Nanobody replacements against an AbrB/MazE/SpoVT family protein

The nanobody covers a surface assembled from a helix end, neighbouring strands and flanking loops, where hydrophobic side chains lie beside exposed backbone. This surface belongs to an AbrB/MazE/SpoVT family DNA-binding domain-containing protein from Thermoprotei. All structures and outcomes here are computed predictions, and none has been measured.

Target: MASGVKPRRGSRGLPIETLPYKVRIYSNNQVLVPARLVRKLGIQNLRYAVVRIRIQDSVYTLHVKLLRTKYTDSRQFTIPKEIREKHGLSTNSEVEILDIGPPESPSQQATGSGAPG

Starting nanobody: QVQLVESGGGLVQPGGSLRLSCAASGFTLSFLTLGWFRQDPGKEREFVAALKKDGSSTAYADSVKGRFTISRDNAKNTLYLQMNNPKPEDTAVYYCARGWSFLTTYSASRFFYWGQGTQVTVSS

Predicted complex (target, then binder):
């Protein structure tokens, strides 16, 4: 029994594994951040994030809690009710995640320890 | 767990060259926008150069265009700044930084992980 090979090589930038990506809202009003993207971004340790999201013709900057799963590095976060109501979003509505980063950047403290000599 | 470590700073003569390195860990550098900034004592950090996630787009401050080149080595997860024909005004602490993946401007406020910095001194 030879198993077929299918190799998804990720050519052409599979949307789920890169930014930006489109995603549909789950019935619990949450959207997925795929595990491979979480690892590529290095955000496995974030409890909270800032997300830039496009909904129809509007772009929002959201401060969200990243929800974990027990078995994977994937994350989910909730689309705020105010935004869902403003745009008439429901289960399976599509949104586009433009960017994800930490809620507060340590960039203003990059020189906190002096480099030796 | 995200870490950026600069190296390669030091003294250089005007007209010479120097190559800065930034070793990255905890993320895939080819996926994100990376940049170099520099800072004089008592001043705000100044943008020097940026490289977009796919490596096809670069941006440079006007003061360094044609003299400095940003590049990366994905196998080593390392970002570089080649400094050719440096001038005394290029003397500064140079920082490697990682920012949002979808940037159209390169102010320091758009970058959220930073290295410790490496001193570059161009003799006068």
């Amino acid at each position: 029994m030879a198993s077929g090979v299918k190799p998804r090589r990720g050519s052409r930038g599979l949307p789920i594994e890169t930014l930006p990506y489109k995603v549909r809202i789950y019935s619990n009003n949450q959207v997925l951040v795929p595990a491979r993207l979480v690892r590529k971004l290095g955000i496995q340790n974030l409890r909270y994030a800032v997300v830039r999201i496009r909904i129809q013709d509007s772009v929002y900057t959201l401060h969200v809690k990243l929800l974990r799963t027990k078995y994977t590095d994937s994350r989910q976060f909730t689309i705020p009710k105010e935004i869902r109501e403003k745009h008439g979003l429901s289960t399976n509505s599509e949104v586009e995640i433009l960017d994800i980063g930490p809620p507060e950047s340590p960039s203003q403290q990059a020189t906190g320890s002096g480099a030796p000599g | 767990q995200v870490q950026l470590v600069e190296s390669g700073g030091g003294l250089v003569q005007p007209g010479g060259s120097l190559r800065l390195s930034c070793a990255a860990s905890g993320f895939t550098l080819s996926f994100l926008t990376l940049g170099w900034f520099r800072q004089d004592p008592g001043k705000e950090r100044e943008f020097v150069a940026a490289l977009k996630k796919d490596g096809s787009s670069t941006a440079y401050a006007d003061s360094v265009k044609g003299r400095f080149t940003i590049s990366r080595d994905n196998a080593k997860n390392t970002l570089y700044l080649q400094m050719n024909n440096p001038k005394p005004e290029d003397t500064a602490v140079y920082y490697c930084a990682r920012g949002w993946s979808f940037l159209t401007t390169y102010s320091a406020s758009r970058f959220f992980y930073w290295g410790q910095g490496t001193q570059v001194t161009v003799s006068s």

Numbering is sequential along each chain, without an antibody scheme. Residues belong to the binder unless marked as the target's. The starting nanobody is the current lead until a variant beats it.

1. Problem: Is predicted binding lower or higher after S101G/F112P? Solution: Lower. In the current lead's CDR3, S101 hydrogen-bonds to target D99 through both backbone and side chain, while F112 rests against target P102. The variant cannot be placed reliably. Glycine loosens a backbone and proline restricts it, so the pair may disturb the loop's shape.

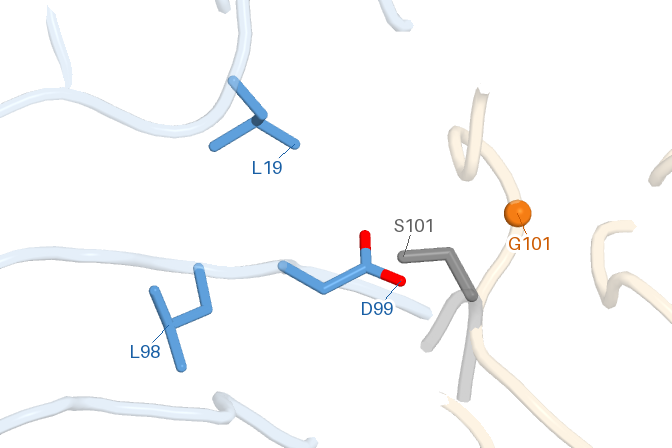
S101G near target L19, L98 and D99, with the old side chain gray, the new one orange and target residues blue. These views use one predicted model apiece and draw its polar contacts as dashes; the text counts only contacts that most of the models share.

2. Problem: Does R98Y/F112H sacrifice predicted binding strength? Solution: Yes, it does. R98 in CDR3 donates a hydrogen bond to the backbone of target L41, which tyrosine may be unable to reproduce. Histidine also puts a more polar ring where F112 meets target P102. No dependable pose emerges to show which matters.

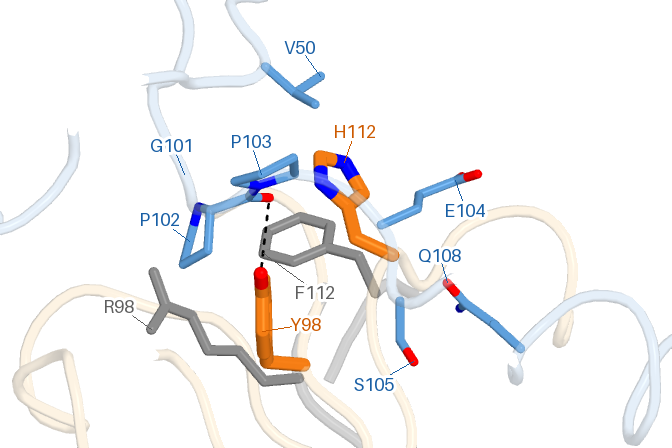
R98Y/F112H, with target V50, G101, P102 and E104.

3. Problem: Does the F27Y/Y113V variant gain or lose affinity? Solution: It is predicted to lose affinity. F27 in CDR1 only grazes target residues R39 to G42, while Y113 in CDR3 lies against target P102. Valine may be too short for that contact, although the variant's placement is uncertain.

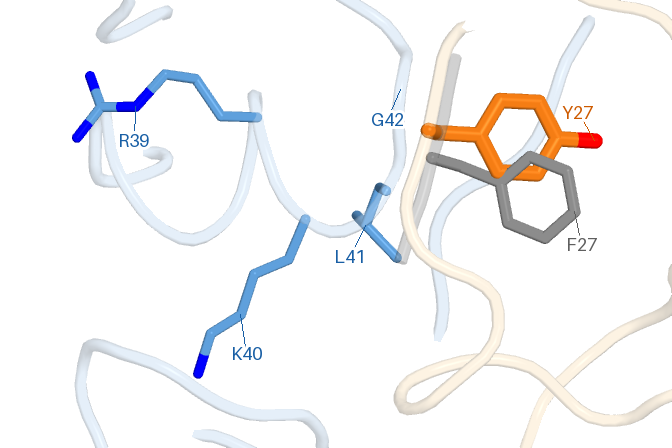
F27Y laid onto the current lead's pose, beside target R39, K40, L41 and G42.

4. Problem: Would F31L/S101A outcompete the current lead? Solution: Plausibly yes, by a wide predicted margin, and both replacements carry forward. In CDR1, F31 spreads across target E17, T18, L19, L37, K40 and L41. The smaller L31 keeps only target T18, K40 and L41, but F27 and L32 now settle against target L41. A101 retains the backbone bond to target D99 and trades serine's side-chain bond for contact with target L19. A snugger hydrophobic fit may explain the gain, though neither replacement is tested alone.

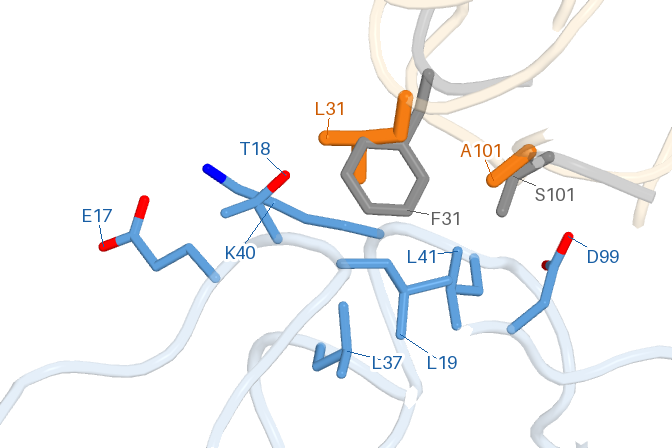
F31L/S101A, with target T18, L19, K40, L41 and D99.

5. Problem: Is modelled binding lower or higher after S109E/F112I? Solution: Much lower. In CDR3, S109 brushes target S105, whereas E109 finds no lasting partner. I112 still meets target P102, as phenylalanine does. These small contact differences do not explain so large a loss.

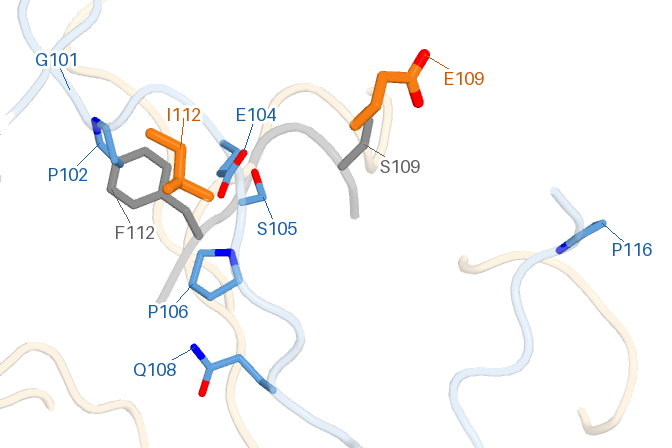
S109E/F112I, with target P102, E104 and S105.

6. Problem: Does F27N/R98I sacrifice binding strength? Solution: Yes, predicted strength falls sharply. F27 and R98 both hold target L41, one through nonpolar contact and the other through a hydrogen bond to its backbone. Asparagine is small and polar, and isoleucine's side chain cannot donate that bond. Both holds probably weaken, but the variant has no reliable pose.

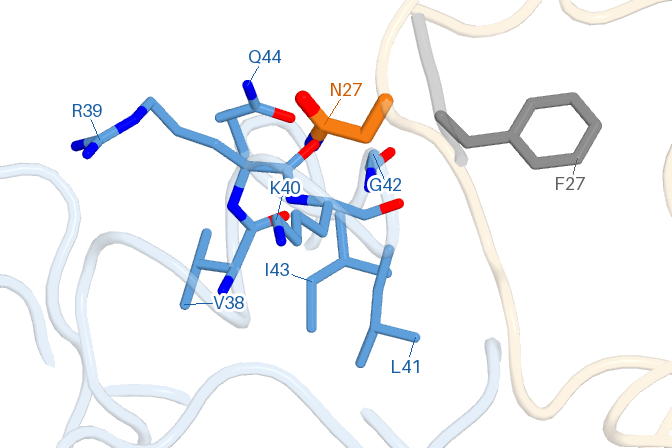
F27N laid onto the current lead's pose, near target K40, L41 and G42.

7. Problem: Does L34M/A108L gain or lose affinity? Solution: It gains predicted affinity and becomes the current lead. Neither position 34 in CDR1 nor 108 in CDR3 touches the target steadily, before or after. The binder shifts on the target, suggesting an indirect effect that the contacts leave unexplained.

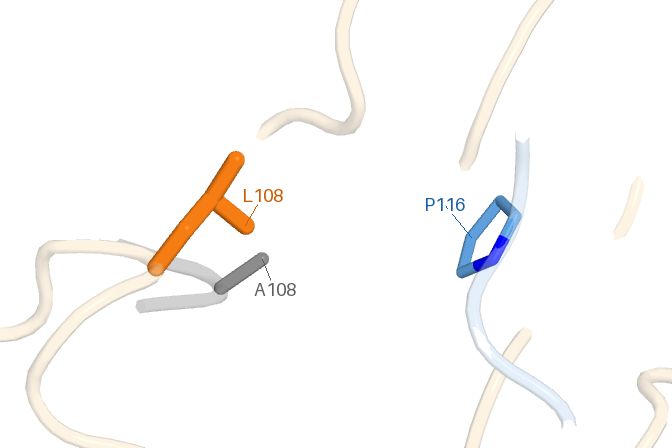
A108L, with target P116.

8. Problem: Would W100R/F112D outcompete the current lead? Solution: No, it is expected to lose. W100 in CDR3 covers target V50, D99, I100 and G101. In a shifted pose, R100 keeps only target D99 from that set and adds a hydrogen bond to the backbone of target P102, a residue that D112 still touches. Two charged side chains seem to suit this largely nonpolar patch less well than two aromatic ones.

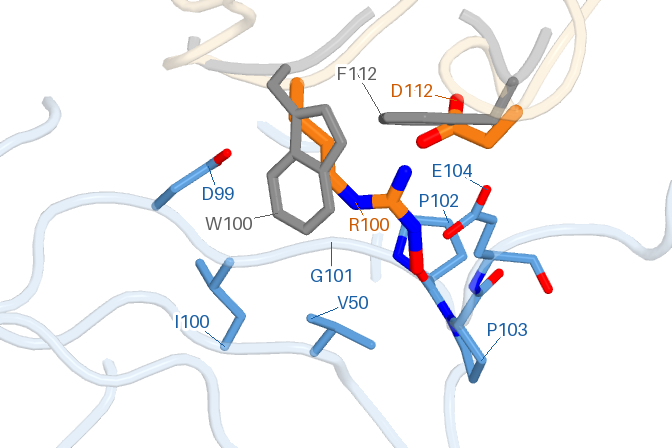
W100R/F112D, with target V50, D99, I100, G101 and P102.

9. Problem: Is computed binding lower or higher after F27Y/F102L? Solution: Far lower. F102 in CDR3 nestles among target L19, P20 and L98, and its backbone bonds to target D99. L102 retains only target L98, and the pose moves. Y27 preserves the contact with target L41, so losing the ring at 102 is the likelier cause, though it is not isolated.

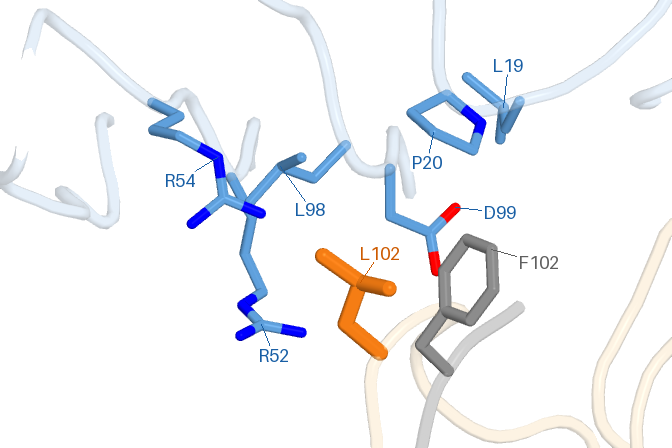
F102L, with target L19, P20, L98 and D99.

10. Problem: Does L32Y/F112N sacrifice predicted strength? Solution: Yes, a great deal. L32 in CDR1 leans on target L41, where a bulkier tyrosine may not fit. Asparagine offers target P102 less nonpolar surface than F112 does. Without a trustworthy pose, both explanations remain tentative.

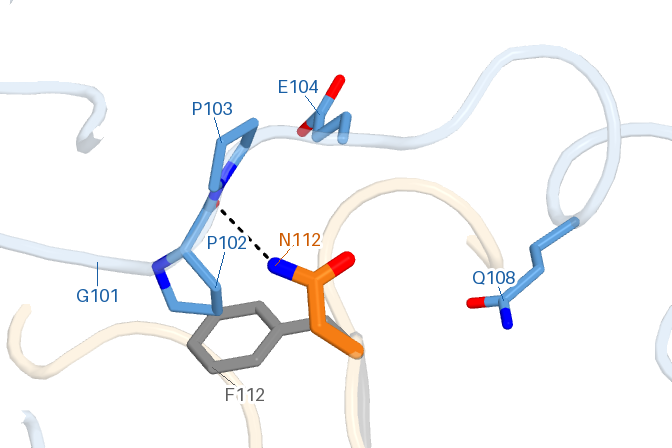
F112N, with target G101, P102 and E104.

11. Problem: Does F27W/F112L gain or lose affinity? Solution: It loses heavily in predicted affinity. The ring against target L41 grows, and the ring against target P102 gives way to a branched chain. Tryptophan might crowd the helix end, but the variant's position is too uncertain to tell.

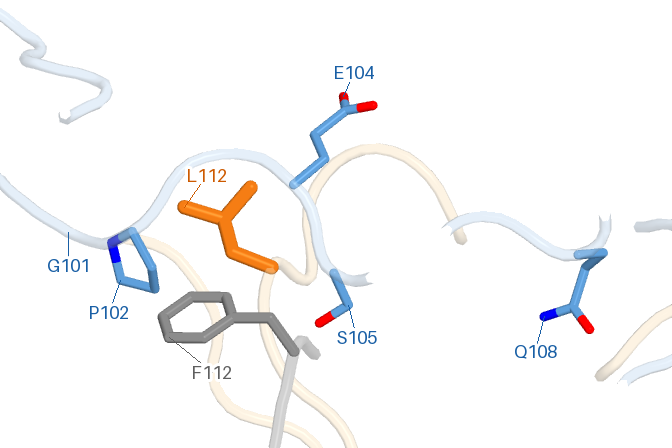
F112L, with target G101, P102 and E104.

12. Problem: Would F27A/F112H outcompete the current lead? Solution: No, it is predicted to fall far behind. A27 merely skims target R39 to G42, and both L32 and R98 lose their hold on target L41. H112 keeps target P102 and adds target E104. This suggests that F27 supports a cluster of contacts at the helix end, although histidine may share in the loss.

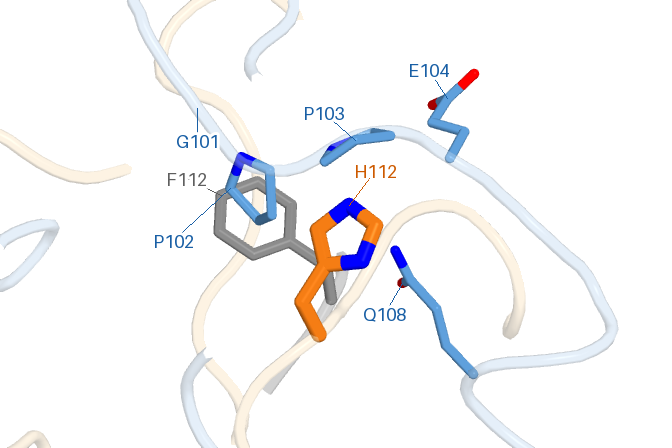
F112H, with target P102, P103 and E104.

13. Problem: Is predicted binding lower or higher after W100M/F112L? Solution: Neither; it is essentially the same, and the current lead stays. M100 gives up target V50 but still covers target D99, I100 and G101, while L112 keeps target P102. Elsewhere, K53 in CDR2 presses against target L19, and R110 in CDR3 forms a salt bridge with target E104. These additions may offset the smaller nonpolar side chains.

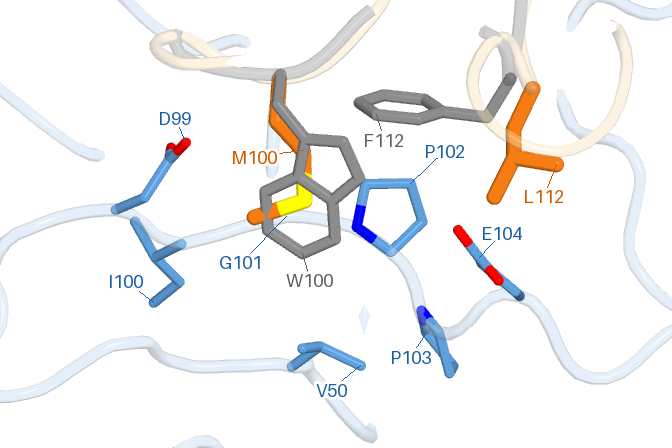
W100M/F112L, with target V50, D99, I100, G101 and P102.

14. Problem: Does L31I/F112P sacrifice binding strength? Solution: No, predicted strength improves, and both replacements are kept. I31 releases target T18 while holding target K40 and L41. P112 maintains contact with target P102, and Y113 returns to that residue. Isoleucine may fit the helix better, or proline may steady CDR3. F112P also appears in the losing pair of trial 1, so any benefit may depend on its neighbours.

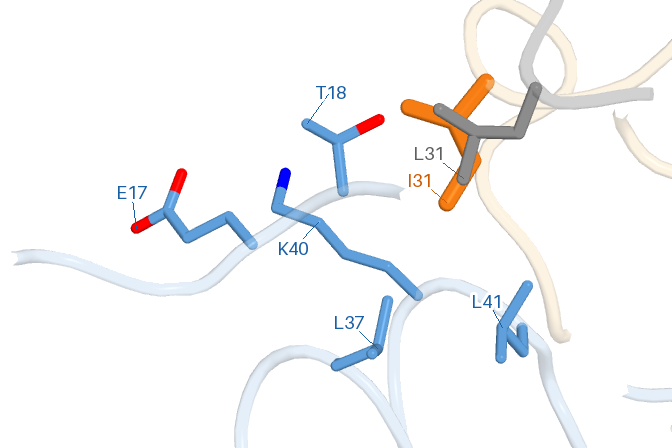
L31I, with target T18, K40 and L41.

15. Problem: Does I31L/R98A gain or lose affinity? Solution: Modelled affinity drops steeply. L31 recovers target T18, but A98 cannot bond to the backbone of target L41. The pose shifts, L32 leaves target L41, and W100 parts from target D99 and I100. Since leucine at 31 serves in earlier leads, the missing arginine probably accounts for more of the loss.

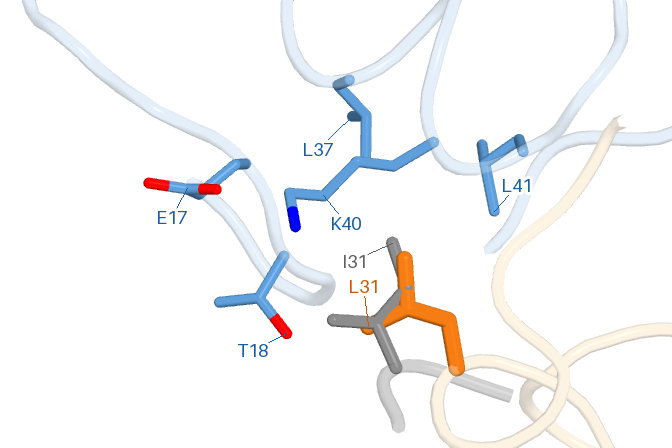
I31L, with target T18, K40 and L41.

16. Problem: Would S107P/Y113H outcompete the current lead? Solution: No, it is predicted to lose. Position 107 in CDR3 makes no steady target contact in either form. Y113 lies against target P102, whereas H113 only brushes target P116 and G117. W100 gains target R52, apparently too little to offset the lost tyrosine contact or any strain from proline.

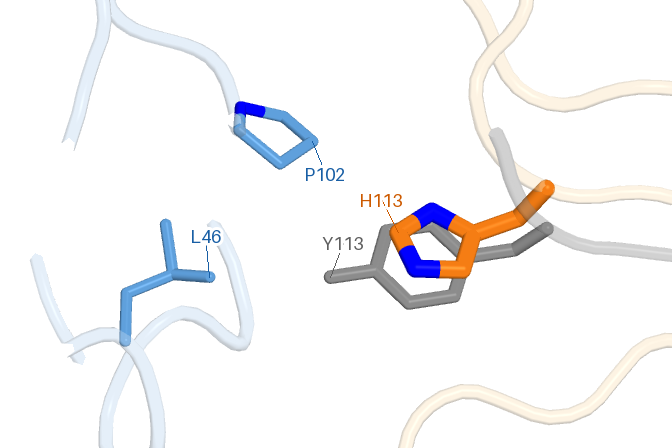
Y113H, with target L46 and P102.

The best design comes from trial 14. It carries F31I/L34M/S101A/A108L/F112P, has a confidently modelled interface and is predicted to bind far better than the start.

Final nanobody: QVQLVESGGGLVQPGGSLRLSCAASGFTLSILTMGWFRQDPGKEREFVAALKKDGSSTAYADSVKGRFTISRDNAKNTLYLQMNNPKPEDTAVYYCARGWAFLTTYSLSRFPYWGQGTQVTVSS

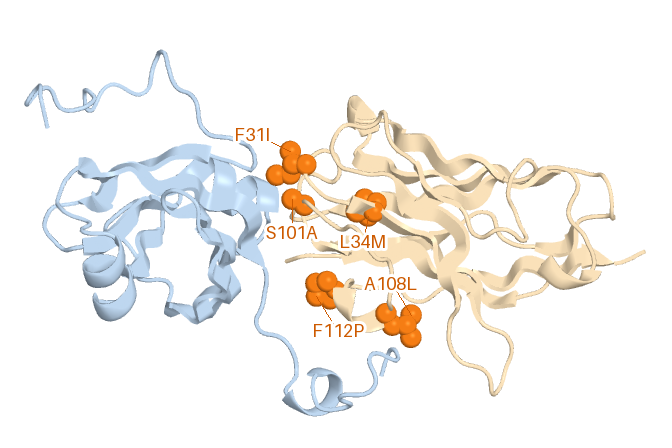
The final complex, with the target pale blue, the binder pale orange and side chains that differ from the start as orange spheres.

At the helix end, the predictions favor surrounding target L41 with hydrophobic side chains of moderate size: F27, I31 and L32. Hydrogen bonds to the target's backbone complete this region, from T28 to target K40, R98 to target L41 and K53 to target L19. Along the strand around target D99, they favor a large nonpolar residue at 100, a small alanine at 101 and an aromatic ring at 102, with P112 and Y113 against target P102. M34 and L108 accompany a gain without steady contact. Because replacements come in pairs, these individual preferences are inferences. The predictions argue against replacing F27 or R98, enlarging L32, shrinking F102 or Y113, and placing charges at both 100 and 112.